# Mutating an antibody Fv against a Clostridiales acetyltransferase

The target is an acetyltransferase (GNAT) domain-containing protein from a Clostridiales bacterium.

Target sequence: MLNRNQIQGYLAYDGDLSVGWCNAADIESYAGFVPDFARKNTCGKTISIVCFEIAPEYRGKGIALAFIDRVCSDAKTKGYAAVEGYAKLSDERNDFDYQGPVRLYQKAGFVEVTRENGQIVMRKTL

Starting Fv, numbered sequentially along each chain: VH: QVQLQQPGAELVMPGASVKLSCKASGYTFTSHFMHWVKQRPGEGLEWIGEIRPGYGNTNDNQKFKGKATLTVDKSSSTAYMQLSSLTSEDSAVYYCAREDYDLGGQFTIEYWGQGTSVTVSS VL: DIQMTQSPSSLSASLGGKVTITCKASQDVGKFLAWYQHKPGKGPRLLIHYASNLAPGIPSRFSGSGSGRDYSFSISNLEPVDIATYYCLQDSKGDTFGAGTKLELK

A model of the two together, with the target as the first chain:
Amino acid sequence: MLNRNQIQGYLAYDGDLSVGWCNAADIESYAGFVPDFARKNTCGKTISIVCFEIAPEYRGKGIALAFIDRVCSDAKTKGYAAVEGYAKLSDERNDFDYQGPVRLYQKAGFVEVTRENGQIVMRKTL
Amino acid sequence: QVQLQQPGAELVMPGASVKLSCKASGYTFTSHFMHWVKQRPGEGLEWIGEIRPGYGNTNDNQKFKGKATLTVDKSSSTAYMQLSSLTSEDSAVYYCAREDYDLGGQFTIEYWGQGTSVTVSS
Amino acid sequence: DIQMTQSPSSLSASLGGKVTITCKASQDVGKFLAWYQHKPGKGPRLLIHYASNLAPGIPSRFSGSGSGRDYSFSISNLEPVDIATYYCLQDSKGDTFGAGTKLELK
């Protein structure tokens, strides 16, 4: 059981090479990654997308959008009511925590629900 | 080399429809949003909408809801915009344009076609 | 539904001079603001993205700055090839162009 290299969330590959990761799961499985104010506004069974990590040379290829689409498709199949992301208005890169800008989620069909403390809850109803 | 090829001109009758084409080459067509932009004579640029070729979903300027319909043909790497119920207000140059997408939040339109001049006349 | 107010609508300036164009958004656009040059008979050309980043191949005499709702674009050492119309574009929530600024040389 130990050291099985099971990775939570979603992975992207170029052939055998892992080039990206998306941290997404049921909102209730997260403690500190989901803002408290976002929990007050949930609308049923919800998947949260909490961050992305894309290798620098693979950026600009639509991989983050592909992650979001896959999360939404899987969530719909599993009977979830919605998918959320916690976007930033400014898209300053952070080596430790990347959540993406509002425009990324809009391109995936998400809408703004609420905002607080520089974070914007983006939601797609399934 | 990224290229977006558009027909130079279209002359159409009022009340008709026209389907404008934009043939893409030099990149993977399904990996980038395609945008459409309108410019009337002597006026500024106006964003019409964008389409995601891999999935077909669009984000549209509400002003053009019901006027413009965006589609793609993935097999020919061609984006289309259909304009319906044409009036003189639709006489304009219409550009297709591809964004250069980066996870760093740079969803910027970078590559432009030369435009198609649509003239609606009686 | 973000409105962009671009000023001025036209400019007249001398070769070798400097001009500044502004855009004000109806709400904070988070530096998702680009600047384009448009000449008749051609597609627009990207100059600046993310408020201040030069596009590839664009000379450093072009510059952009700003944050929040207020953005500026400048051209230094004006050349005859800079005669064009200039547009800002917000791409934070949908896309909205400013009305444009027509640059003429004296």

All structures here are predicted, and every verdict on binding is computed from them rather than measured.

## Heavy R52Y + heavy Y55I + light D28N

In CDR-H2, heavy Arg52 lies against target Leu65 and forms a salt bridge with target Asp69, which heavy Tyr55 also touches. Light Asp28, in CDR-L1, rests on target Leu89.

The mutant is strongly disfavored by the calculation and yields no reliable binding mode. Removing the charge opposite Asp69 may contribute, but the mutations cannot be judged separately.

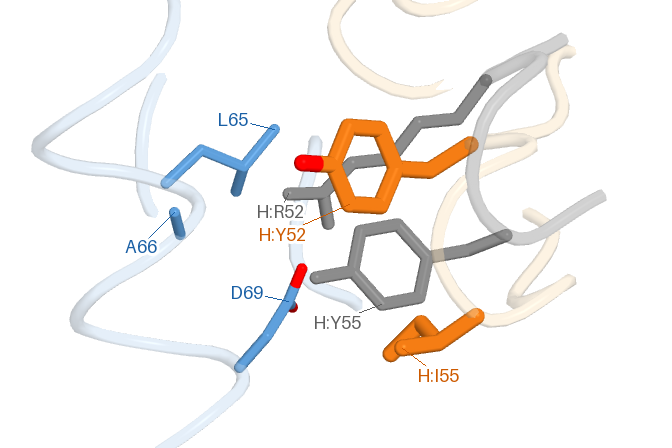
Heavy R52Y + Y55I beside target Leu65 and Asp69, with old side chains gray, new ones orange and target residues blue. The close-ups each come from a single predicted structure, whose polar contacts are dashed; the description keeps to bonds found in a majority of the models.

## Light G30D

Light Gly30, in CDR-L1, only grazes target Leu89, Ser90 and Asp91.

The result is a predicted loss. Asp30 reaches Leu89 and pairs with target Arg115, but light Asp28 leaves Leu89 and light Gly94 loses its hydrogen bond to target Gln106. The new salt bridge apparently fails to offset these disturbances.

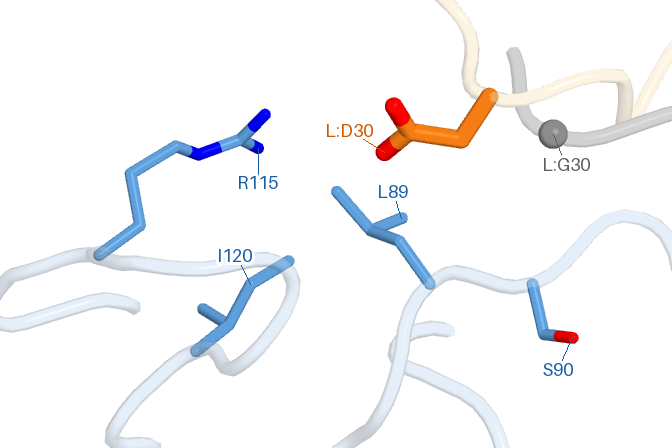
Light G30D near target Leu89, Ser90, Arg115 and Ile120.

## Heavy S31N + heavy F33L + light Y50W

In CDR-H1, heavy Ser31 has no consistent partner, while heavy Phe33 contacts target Leu65 and Lys107. Light Tyr50, in CDR-L2, sits against target Asp91 and hydrogen-bonds to its backbone.

This combination is predicted to be damaging. Asn31 hardly reaches the target, Leu33 retains only Lys107, and Trp50 shifts to target Arg93 and Phe96. Heavy Asp102 gains contacts, but light-chain links to target Leu89, Gln106 and Glu112 disappear, suggesting an unhelpful rearrangement.

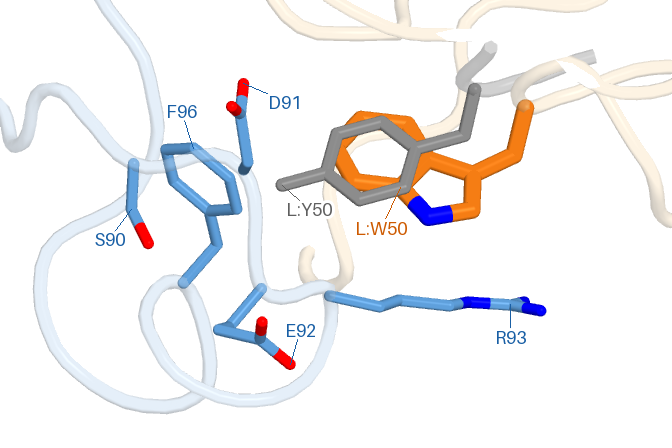
Light Y50W near target Asp91, Arg93 and Phe96.

## Heavy L103F + heavy F107D + light D95W

In CDR-H3, heavy Leu103 contacts target Ile54, Arg59 and Tyr98, and heavy Phe107 covers target Arg103, Leu104 and Lys107. Light Asp95, in CDR-L3, pairs with target Arg103.

A large predicted loss follows, with no dependable model of the complex. Giving up both aromatic packing and a salt bridge on this helix is a plausible cause.

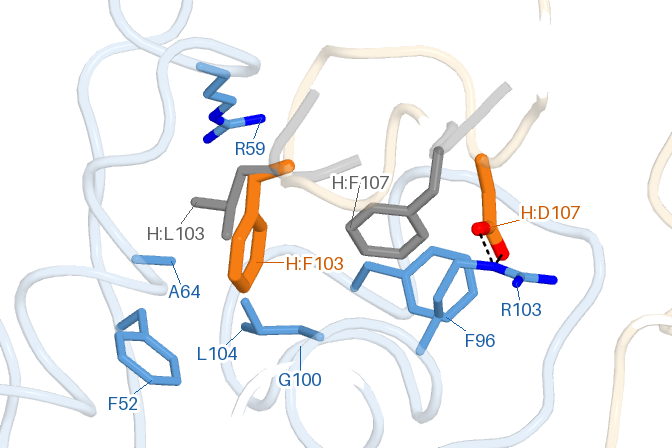
Heavy L103F + F107D near target Arg59, Arg103 and Leu104.

## Heavy Y55K + heavy L103P + light S92F

Heavy Tyr55 touches target Asp69, and heavy Leu103 contacts target Ile54, Arg59 and Tyr98. Light Ser92, in CDR-L3, skims target Leu89, Val102, Arg103 and Gln106.

The calculation favors this mutant, which becomes the parent sequence. Phe92 settles on Leu89 and Val102, Lys55 places a positive charge by Asp69, and Pro103 makes little contact. Better hydrophobic packing and charge matching could both help, though neither is tested alone.

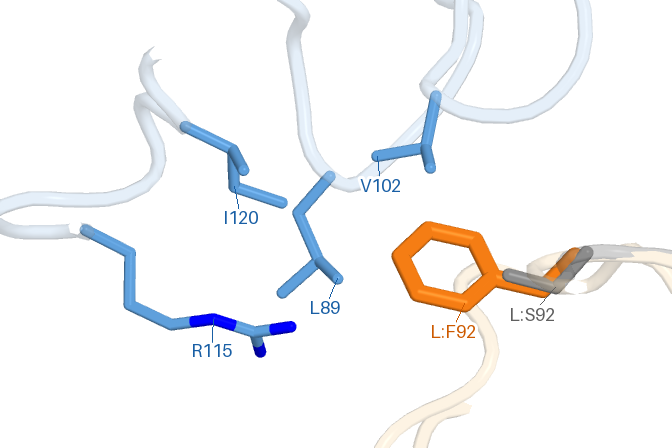
Light S92F near target Leu89, Val102, Arg115 and Ile120.

## Light Y50K

In the current parent sequence, light Tyr50 makes only faint contact with target Asp91.

Lysine is predicted to be tolerated, without improvement, so tyrosine stays. Lys50 forms a salt bridge with Asp91, but such pairs on a surface loop may barely repay the cost of shedding water.

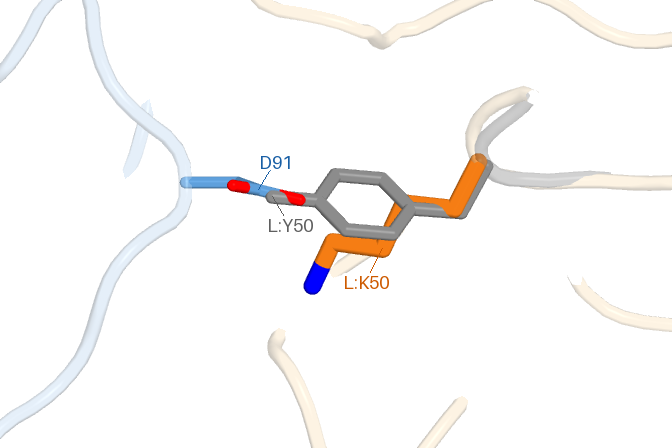
Light Y50K beside target Asp91.

## Heavy Y101E

Heavy Tyr101, in CDR-H3, lies along the target loop of Gly60, Lys61 and Gly62.

Glutamate is predicted to be advantageous and joins the parent sequence. It keeps the Gly60 contact and hydrogen-bonds to the backbone of Gly62, although heavy Lys55 loosens from target Asp69. Glycine leaves its backbone NH accessible, which probably suits a carboxylate.

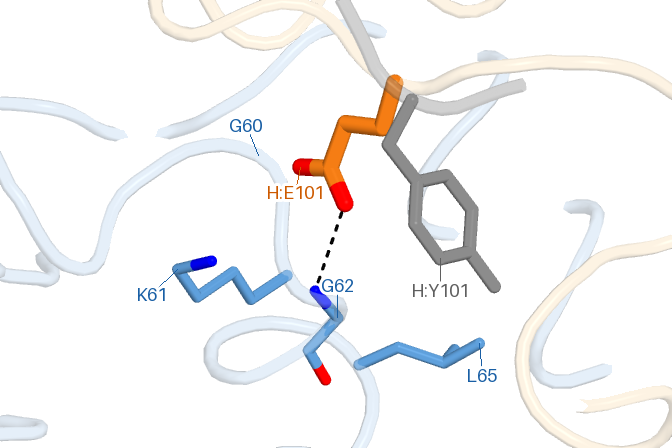
Heavy Y101E beside target Gly60, Lys61 and Gly62.

## Light K93D

Light Lys93, in CDR-L3, touches target Val102 and pairs with target Glu112, but also sits near the positive target Arg115.

The charge reversal is computed to be about neutral and is not retained. Asp93 keeps Val102 and hydrogen-bonds to target Gln106, yet now faces a like charge in Glu112. With opposite charges nearby, either choice is likely a compromise.

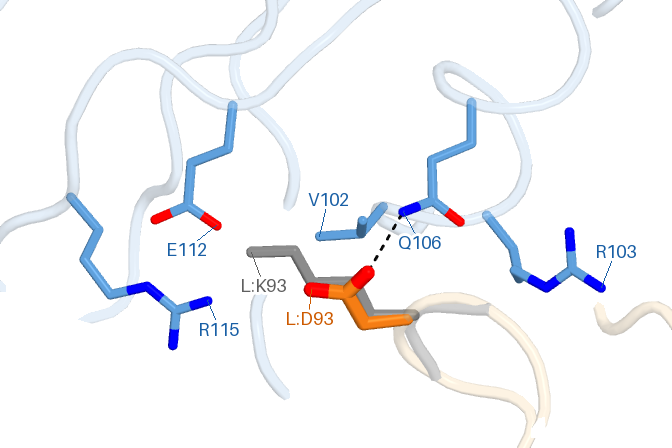
Light K93D near target Val102, Gln106, Glu112 and Arg115.

## Heavy E99D + light G94L

Heavy Glu99, in CDR-H3, pairs with target Lys107. The backbone of light Gly94, in CDR-L3, hydrogen-bonds to target Arg103 and Gln106.

The pair brings a predicted gain, and both mutations enter the parent sequence. The shorter Asp99 preserves the salt bridge, while Leu94 keeps the Gln106 bond and adds packing against that residue. These may outweigh lost contacts with target Leu65 and Arg103, but each mutation's share is unknown.

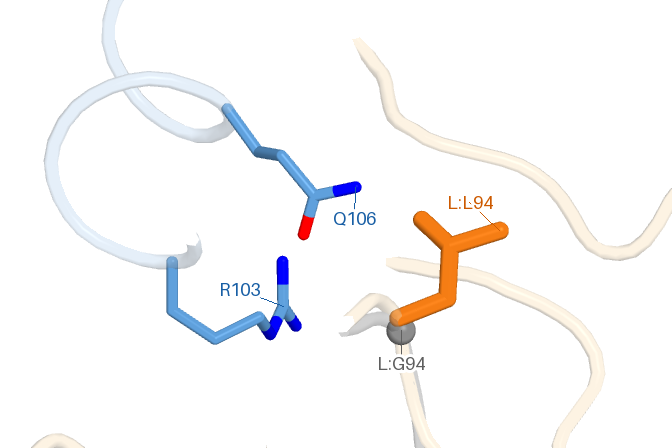
Light G94L beside target Arg103 and Gln106.

## Heavy E101K + light L94I

Heavy Glu101 bonds to the backbone of target Gly62, and light Leu94 both packs and hydrogen-bonds with target Gln106.

The calculation strongly disfavors this mutant. Ile94 contacts Gln106 much as leucine does, whereas Lys101 loses the Gly62 bond and brings positive charge near target Lys61. That makes lysine the likelier cause, although light Phe92 and Lys93 also change contacts.

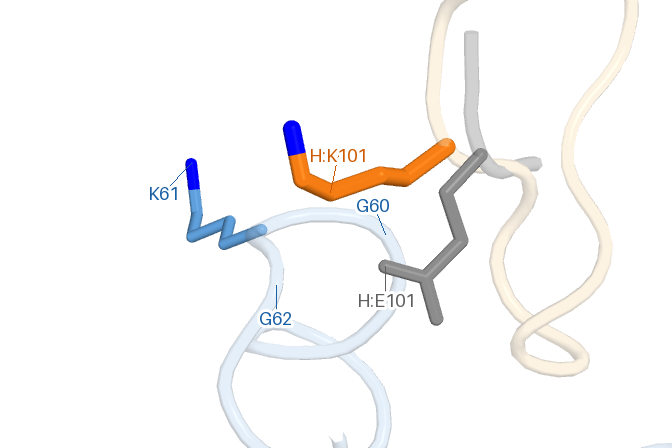
Heavy E101K beside target Gly60, Lys61 and Gly62.

## Heavy E50S + heavy D99I + light F32L

Heavy Glu50, in CDR-H2, forms salt bridges with target Arg103 and Lys107, and heavy Asp99 also engages Lys107. Light Phe32, in CDR-L1, rests on target Pro101.

These mutations are predicted to be severely damaging, and no trustworthy pose emerges. Stripping Lys107 of its acidic partners probably matters, though the smaller Leu32 may contribute.

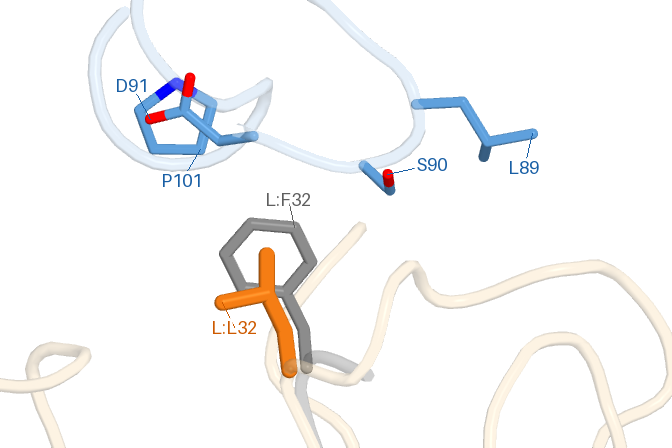
Light F32L, overlaid on the parent sequence's pose, near target Leu89, Asp91 and Pro101.

## Heavy E50Y + heavy E101N + light L94Q

Heavy Glu50 pairs with target Arg103 and Lys107, heavy Glu101 bonds to target Gly62, and light Leu94 lies against target Gln106.

The predicted loss is large. Tyr50 trades its salt bridges for packing on Lys107 and a hydrogen bond to the Gln106 backbone. Asn101 only brushes the glycine loop, and Gln94 keeps just its backbone bond. Neutral polar groups seem poor substitutes for these acids.

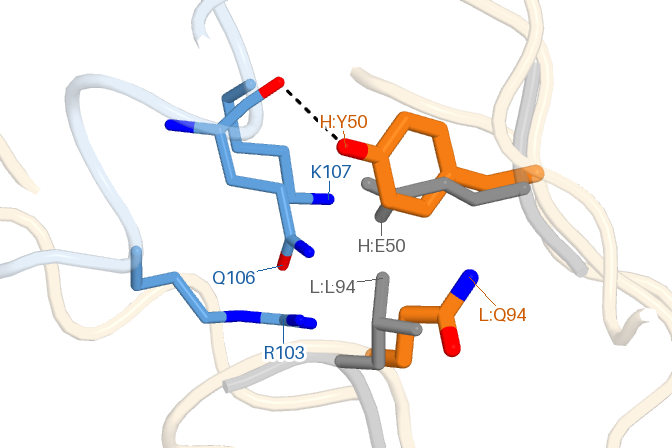
Heavy E50Y + light L94Q near target Arg103, Gln106 and Lys107.

## Heavy G105D + light L94V

Heavy Gly105, in CDR-H3, lightly touches target Tyr98 and Pro101, while light Leu94 contacts target Gln106.

Predicted binding is essentially unchanged, so the parent sequence stands. Asp105 packs against Tyr98 and Pro101 and hydrogen-bonds to the tyrosine. Val94 gives up packing on Gln106 but adds a backbone bond to target Arg103. Gains and losses may cancel.

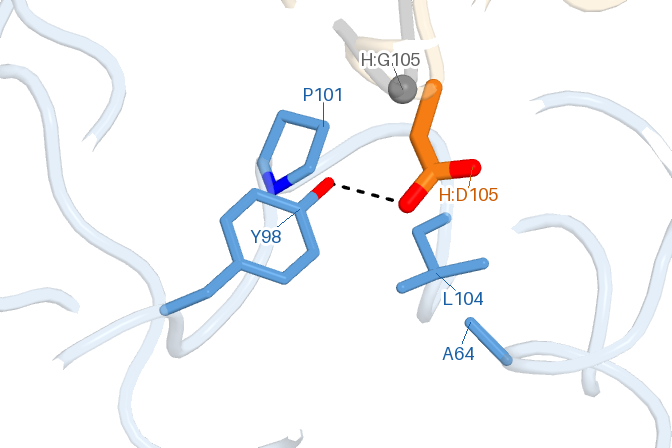
Heavy G105D near target Tyr98, Pro101 and Leu104.

## Heavy D99E + light L94S

Heavy Asp99 pairs with target Lys107, and light Leu94 covers target Gln106.

This mutant is disfavored by the calculation. Glu99 retains the salt bridge, and Ser94 replaces packing on Gln106 with another hydrogen bond. Light Lys93 also packs less against target Glu112. Leucine's bulk, aspartate's shorter reach or both may explain the preference.

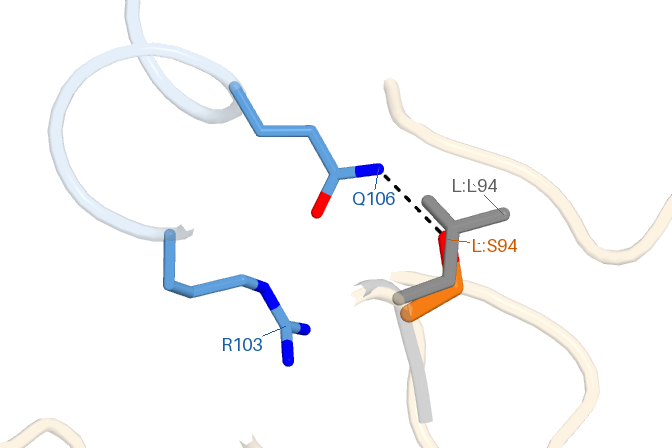
Light L94S beside target Arg103 and Gln106.

## What the target wants from a binder

The best design carries heavy Y55K + E99D + Y101E + L103P and light S92F + G94L. It has a confidently modelled interface and a large predicted gain over the start.

Final sequence: VH: QVQLQQPGAELVMPGASVKLSCKASGYTFTSHFMHWVKQRPGEGLEWIGEIRPGKGNTNDNQKFKGKATLTVDKSSSTAYMQLSSLTSEDSAVYYCARDDEDPGGQFTIEYWGQGTSVTVSS VL: DIQMTQSPSSLSASLGGKVTITCKASQDVGKFLAWYQHKPGKGPRLLIHYASNLAPGIPSRFSGSGSGRDYSFSISNLEPVDIATYYCLQDFKLDTFGAGTKLELK

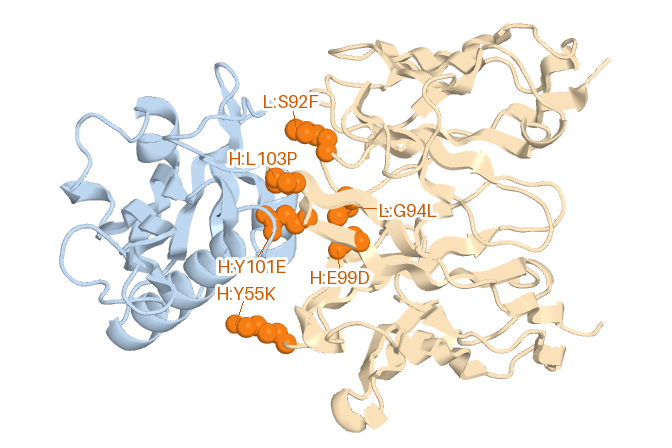
The final complex, with the target pale blue, the binder pale orange and side chains that differ from the start as orange spheres.

The predictions favor acids at heavy 50, heavy 99 and light 95 around target Arg103 and Lys107, with heavy Phe33 and Phe107 packing alongside. They favor heavy Glu101 at the target Gly62 backbone, and positive heavy Arg52 and Lys55 opposite target Asp69. On the light chain, they favor nonpolar bulk: Phe92 on target Leu89, Val102 and Ile120, and Leu94 on target Gln106. Apart from Glu101, these preferences rest on combined mutations or modelled contacts.

The predictions argue against removing the central acids, putting lysine at heavy 101 or placing aspartate at light 30. An added salt bridge, as at light 30 or 50, does not by itself deliver a predicted gain.